# Reading a minibinder's interface with WbuC, mutation by mutation

The target is WbuC, a cupin fold metalloprotein from Magnetospirillum gryphiswaldense, and the starting design is a 63-residue minibinder with three helices. All structures and binding outcomes here are computational estimates, and none has been measured.

Target: MVPPMKTVTHATLADLAAEAAAAPRRRKNRNLHEHLDDPIQRLLNALEPGTYIRPHRHPDGVWELFTLLSGACSILVFDAQGVVTQRVDLAQDGTLAAEIPAGAWHGVVARRPGTVVIEVKPGPYVPGSFAAWAPEEGSDGAATCLDWLQRAQVGESFGHD

Starting design: VTRDDITPEQRRRFKAMLRAFNRELESEDADRFGSAMDEQFRAAVEAEFGPEKAEVLFAFFRI

Modelled complex:
Amino acid sequence: MVPPMKTVTHATLADLAAEAAAAPRRRKNRNLHEHLDDPIQRLLNALEPGTYIRPHRHPDGVWELFTLLSGACSILVFDAQGVVTQRVDLAQDGTLAAEIPAGAWHGVVARRPGTVVIEVKPGPYVPGSFAAWAPEEGSDGAATCLDWLQRAQVGESFGHD
Amino acid sequence: VTRDDITPEQRRRFKAMLRAFNRELESEDADRFGSAMDEQFRAAVEAEFGPEKAEVLFAFFRI
Repeated sequence: MVPPMKTVTHATLADLAAEAAAAPRRRKNRNLHEHLDDPIQRLLNALEPGTYIRPHRHPDGVWELFTLLSGACSILVFDAQGVVTQRVDLAQDGTLAAEIPAGAWHGVVARRPGTVVIEVKPGPYVPGSFAAWAPEEGSDGAATCLDWLQRAQVGESFGHD
Repeated sequence: VTRDDITPEQRRRFKAMLRAFNRELESEDADRFGSAMDEQFRAAVEAEFGPEKAEVLFAFFRI
């Protein structure tokens, strides 16, 4: 007997968004992959505007496809020095999906409450490598960096604007 | 230190550590990214290989 298909419904999105809103980190993921060693990771990520995802990169060869299911978010790509080289705004009535190129330094911010994306990337899970210029989560600088990420444009860098 | 400084044995050991860590923590809260659990794994890798090789391993693991 084959396992049932995994589905994502509007109720799934609403429930996960509510979990994210209640979470101390203001975000919550839900893995569709069975194991962190699976060769293809597929996950939902509910992000609230107050969540700070420290700019980071994944190992070489690890691309990351983001598809917006609800809300709105922005994806930023940085060079090694932290200068924004790309920004894509995902919105229900605009760009729906973007793929972060393998090995890219990147950041993600939610622009609206109830934002949920589905992410696809090669596995296995490996903890991300954080950008040295970006403040640590929970530090005094994190809120300032989050505010900057919300508005940062190509050519800008944190602390030099 | 570059990825060429990582021996095949060191790469295999890192993969084994990662597999064990991922299996141990699969029943935990799915919100792992940047968590204390990921930081503990990073610290263990740094203890095993030194901080410079650890940085390379995390950056270039798939290759």

The binder's Leu18, Asp38, Phe41, Phe58 and Phe61 gather around the target loop running from Pro124 to Pro127. The loop after its first helix reaches the target's Arg25, His35 and Leu36, and sets Phe33 against the target's His56, Gly128 and Phe130. Its C-terminal end lies by the target's Asp60.

1. With I63A, the predicted complex seems much more tightly bound. The binder's terminal Ile63 rests against the target's Asp60, while alanine makes no lasting contact. Removing a greasy group from beside a carboxylate may let the binder settle, and its Phe21, Asn22 and Leu25 all gain packing. This mutant becomes the current lead.

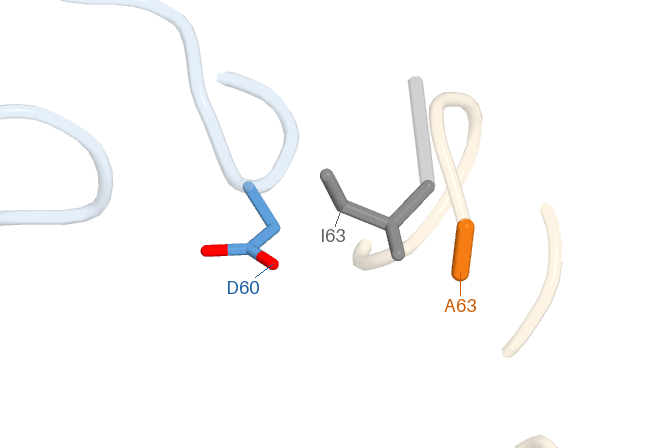
I63A beside the target's Asp60, with the old side chain gray, the new one orange and target residues blue. These views use one predicted model apiece and draw its polar contacts as dashes; the text follows the consensus of the predictions, so the two can differ.

2. Note on L18V: predicted binding goes down. Both side chains touch the target's Val126 from the first helix, but valine is a carbon shorter and probably fills the space less well. Leucine stays.

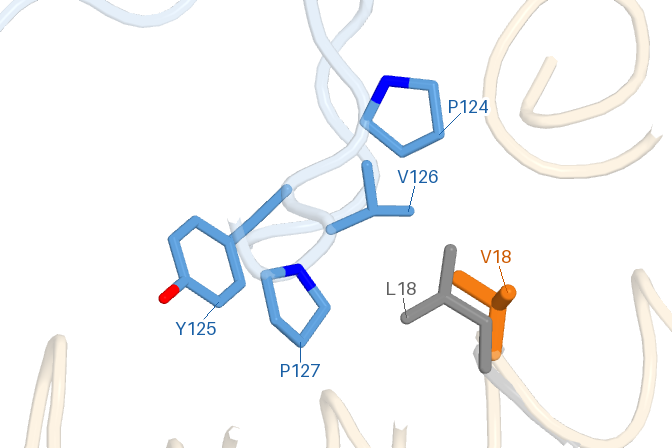
L18V by the target's Pro124, Tyr125, Val126 and Pro127.

3. E26R/A30G weakens binding in the model. The binder's Glu26 hydrogen bonds to the target's His35 and the backbone of Leu36, and Ala30 makes a backbone hydrogen bond to the target's Asn29. Neither replacement keeps a steady contact. Charge reversal and a floppier loop are both plausible causes, and the pair is dropped.

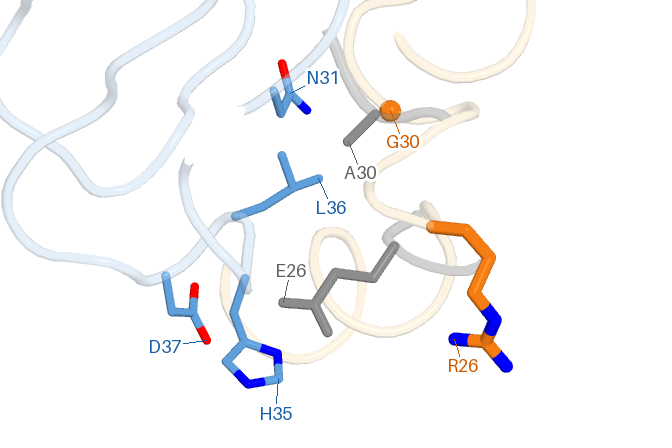
E26R/A30G with the target's Asn31, His35, Leu36 and Asp37.

4. Once the D38I variant is adopted, the binder is predicted to hold the target more loosely. Asp38, in the second helix, hydrogen bonds to the target's Tyr125 and lies against both that ring and Pro127. Isoleucine has no polar group to offer and keeps only the proline contact, so aspartate stays.

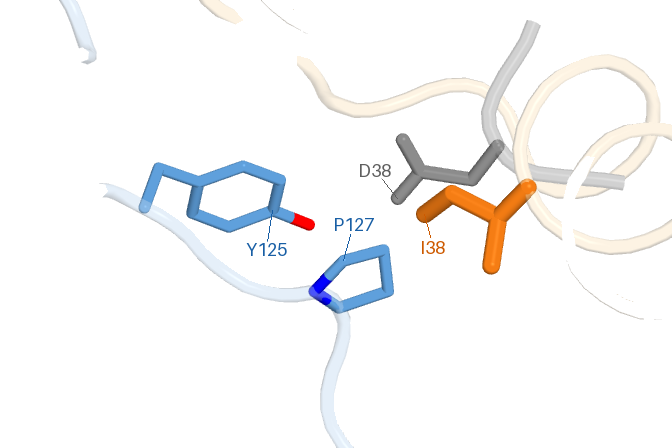
D38I next to the target's Tyr125 and Pro127.

5. S35E appears to impair modelled binding. The binder's loop residue Ser35 only grazes the target's Arg25. Glutamate forms a salt bridge with it, but also approaches the target's negative Glu137, and the binder's Phe33 loses its backbone hydrogen bond to Arg25. These costs seem to outweigh the new bridge, and serine stays.

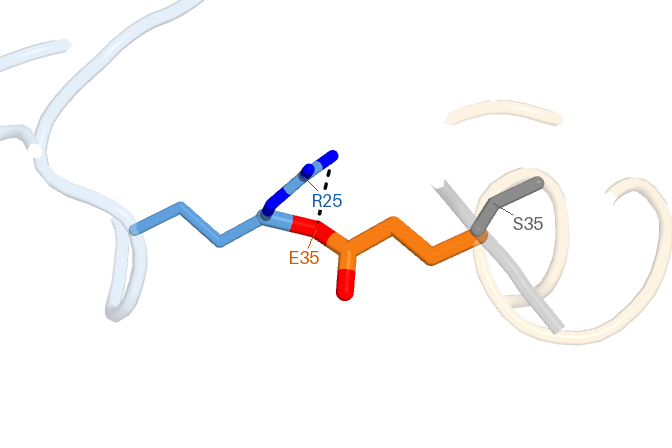
S35E near the target's Arg25.

6. Status of L25W/R62N: predicted affinity improves over the current lead. Leu25, in the first helix, touches the target's Leu36 and Tyr125, whereas tryptophan finds no steady partner. In the binder's tail, Arg62 hydrogen bonds to the backbone of the target's Gly123, and asparagine bonds to that of Asp60 instead. The binder's Asp31 and Arg32 also pick up contacts. Neither mutation can be credited alone, and both join the current lead.

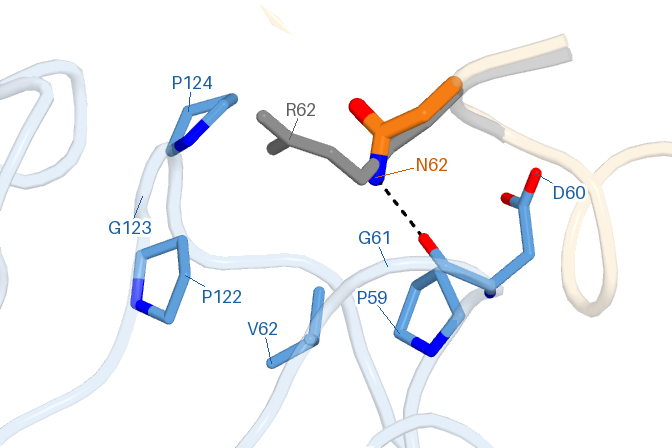
R62N among the target's Pro59, Asp60, Gly61, Val62 and Pro122 to Pro124.

7. With A63Y, the complex is predicted to be far more loosely bound. The binder's terminal alanine has no steady contact, and the tyrosine mutant cannot be placed reliably, so its contacts are unknown. Since alanine also outdoes isoleucine, this end seems to favor a small side chain. Alanine stays.

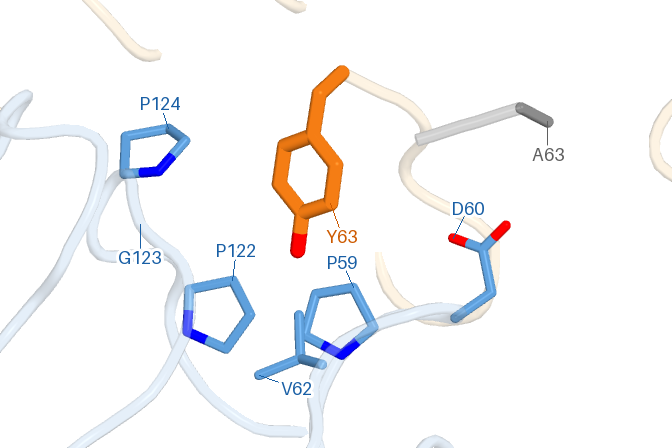
A63Y laid onto the earlier design's pose, near the target's Pro59, Asp60, Val62 and Pro122 to Pro124.

8. Note on E26L/N62M: computed binding falls sharply. Leucine gives up Glu26's hydrogen bonds to the target's His35 and Leu36. Methionine trades Asn62's bond to the target's Asp60 backbone for nonpolar contact with Pro59 and Pro124. The blame cannot be divided, though both mutants that remove the binder's Glu26 do worse. Neither mutation is kept.

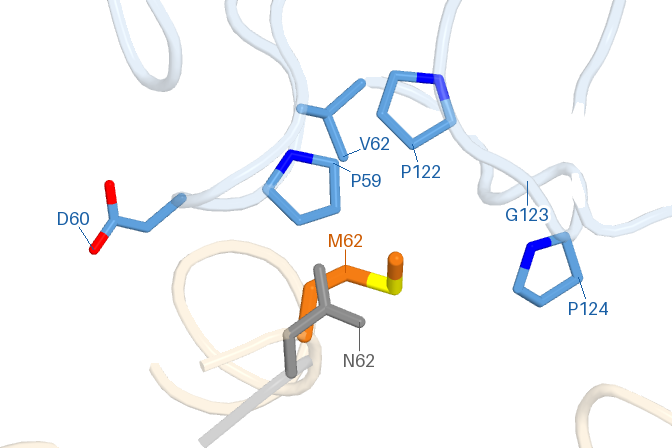
N62M by the target's Pro59, Asp60, Val62 and Pro122 to Pro124.

9. D38W greatly weakens predicted binding. The binder's Asp38 fits against the target's Tyr125 and Pro127, but with tryptophan no trustworthy pose emerges. Like isoleucine, it is larger and lacks the carboxylate, which suggests this spot wants a compact hydrogen bond acceptor. Aspartate remains.

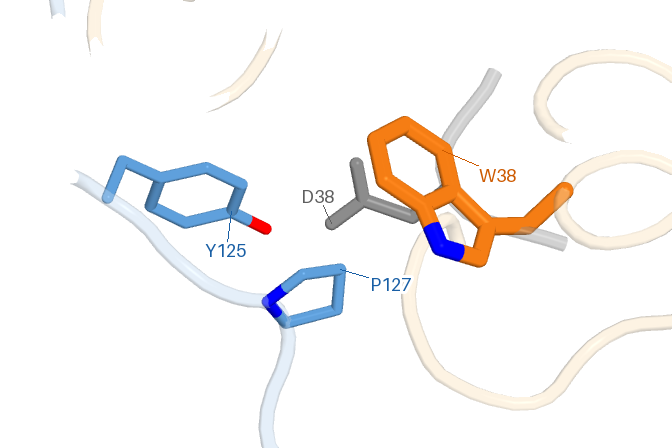
D38W at the target's Tyr125 and Pro127.

10. Once F58M is in place, the binder is expected to grip the target more loosely. Phe58, in the third helix, covers the target's Val126 and Pro127, while methionine reaches only the proline. A flexible chain is probably a poor substitute for a broad ring here, so phenylalanine stays.

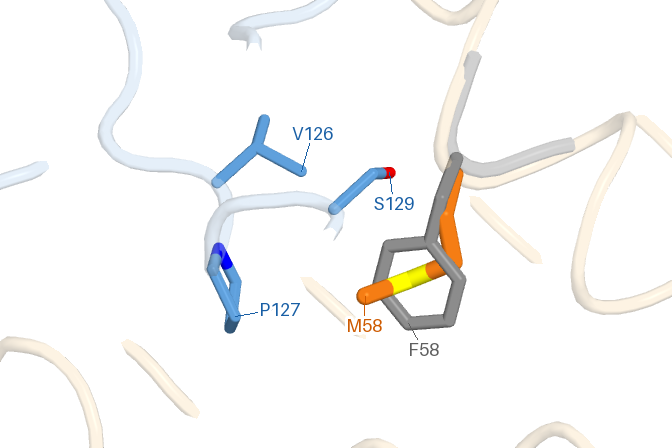
F58M facing the target's Val126, Pro127 and Ser129.

11. F58L appears to impair binding in the prediction. Leucine merely brushes the target's Pro59, Val126 and Pro127, and the binder's Asn62 loses its hydrogen bond. With two nonpolar replacements falling short, the ring's size and shape seem to matter beyond its greasiness. The current lead is unchanged.

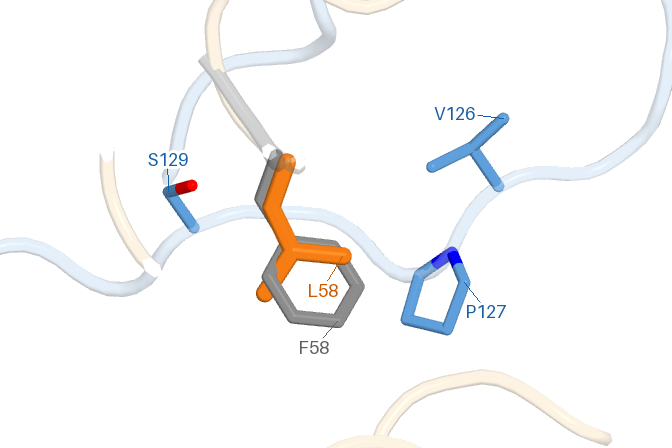
F58L facing the target's Val126, Pro127 and Ser129.

12. Status of F61E: predicted affinity drops far below the current lead's. Phe61, in the binder's tail, nestles against the target's Pro59, Pro124 and Val126. Glutamate keeps just a glancing contact with Pro59. A charge likely suits this nonpolar patch badly, especially with the target's Asp60 nearby, and the mutant is set aside.

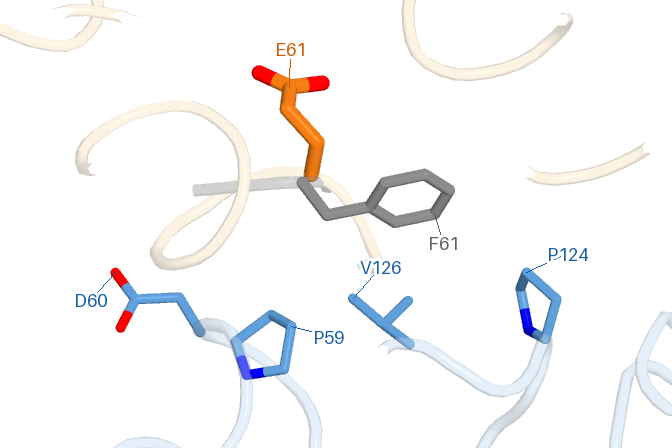
F61E with the target's Pro59, Asp60, Pro124 and Val126.

13. With A59L, the modelled complex seems more tightly bound. Ala59, in the third helix, meets the target only through a backbone-to-backbone hydrogen bond with Asp60. Leucine keeps that bond and reaches the target's Arg57 and Ser129. The added packing apparently outweighs the loss of the binder's Asn62 hydrogen bond and of Phe61's contact with the target's Pro124. A59L joins the current lead.

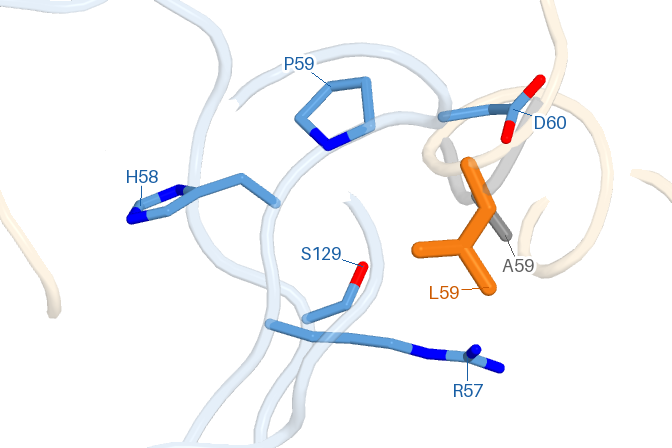
A59L alongside the target's Arg57, His58, Pro59, Asp60 and Ser129.

14. Note on F33E/F60H: predicted binding goes down. The binder's Phe33 lies against the target's His56, Gly128 and Phe130. Glutamate keeps the backbone bond to the target's Arg25 and adds a bond to the Gly128 backbone, but forfeits the packing. At binder position 60, histidine keeps phenylalanine's contact with the target's Asp60 and adds a hydrogen bond. Losing the Phe33 ring may hurt, but either mutation could be responsible, and both are dropped.

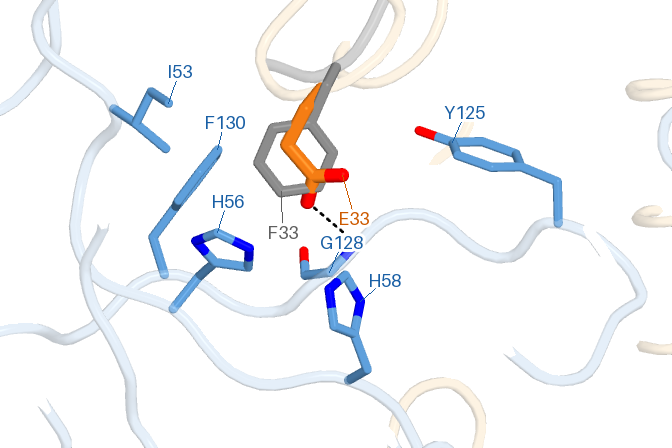
F33E amid the target's Ile53, His56, His58, Tyr125, Gly128 and Phe130.

15. S35E, now made on the current lead, severely weakens computed binding. Where serine skims the target's Arg25, glutamate this time forms no salt bridge and still sits near the target's Glu137. The binder's Phe33 loses its hold on the target's Arg25 and His56. Repulsion that unsettles the loop would explain both S35E results. Serine stays.

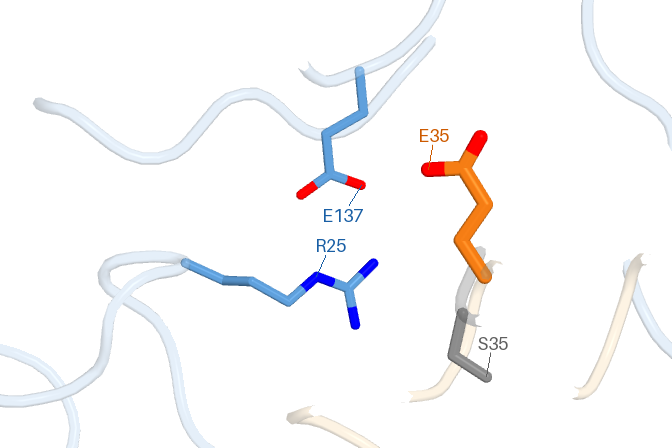
S35E with the target's Arg25 and Glu137.

16. Once F33E/S35E is introduced, the binder is predicted to bind far more loosely. Its residue 33 loses both the packing and the backbone bond, and Glu35 presses against the target's like-charged Glu137. S35E alone already causes a large drop, so the share due to F33E is unclear. Neither is carried forward.

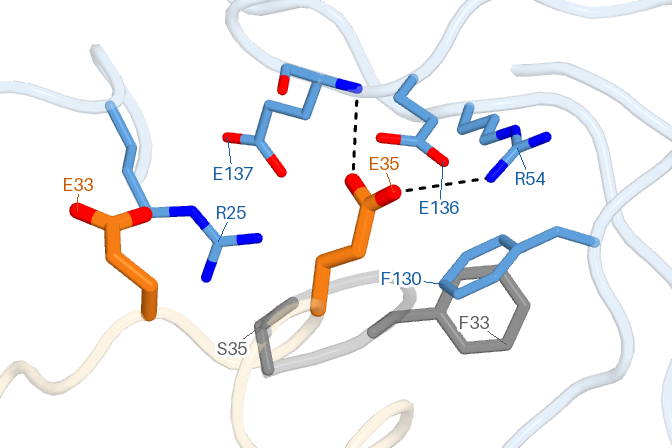
F33E/S35E, with the old binder laid onto the new pose, near the target's Arg25, Arg54, Phe130, Glu136 and Glu137.

17. F60H on its own appears to impair predicted binding. Histidine, in the third helix, again touches the target's Asp60 as phenylalanine does and adds a hydrogen bond, while the binder's Arg23 gains a salt bridge to the target's Asp37. The contacts do not explain the decline, which could by itself account for the F33E/F60H result. Phenylalanine stays.

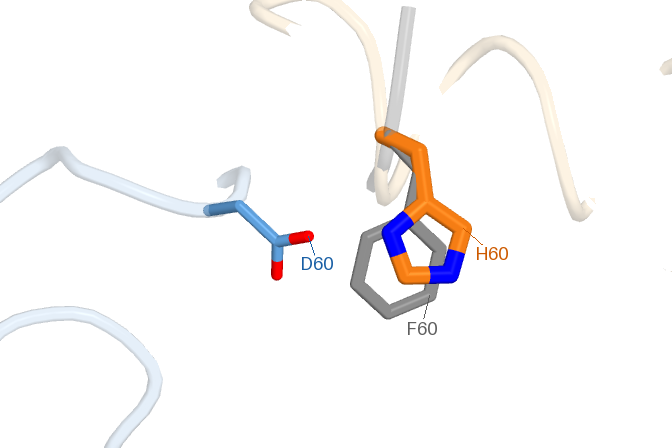
F60H against the target's Asp60.

The best design overall is mutant 13, which carries L25W/A59L/R62N/I63A. Its interface is modelled with confidence, and it is predicted to bind far better than the start.

Final design: VTRDDITPEQRRRFKAMLRAFNREWESEDADRFGSAMDEQFRAAVEAEFGPEKAEVLFLFFNA

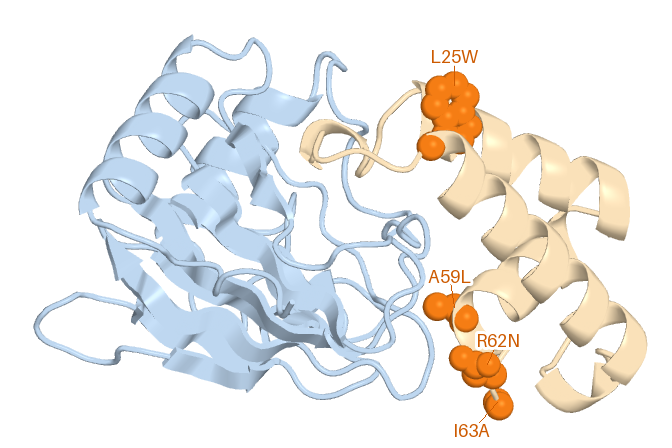
The final complex, with the target pale blue, the binder pale orange and the side chains that differ from the start as orange spheres.

## What this target wants

The predictions favor generous nonpolar cover over the target's Val126 and Pro127 and the neighboring Pro59. On the binder, that means leucine at 18 and phenylalanine at 58 and 61. Leucine at 59 extends the packing to the target's Arg57 and Ser129, and phenylalanine outdoes histidine at 60. The binder's Phe33 also makes broad contact, though it is never changed alone.

Among the binder's polar residues, the predictions favor a compact Asp38 for the target's Tyr125 and, less directly, Glu26 for the target's His35 and Leu36 backbone. Trp25 and Asn62 are supported only as a pair, and neither holds a steady contact in the final model.

The changes to avoid, by these predictions, are bulk at binder positions 38 and 63, slimmer side chains at 18 and 58, and glutamate at 61 or at 35, where it approaches the target's Glu137. A new hydrogen bond or salt bridge is not enough by itself to improve predicted binding.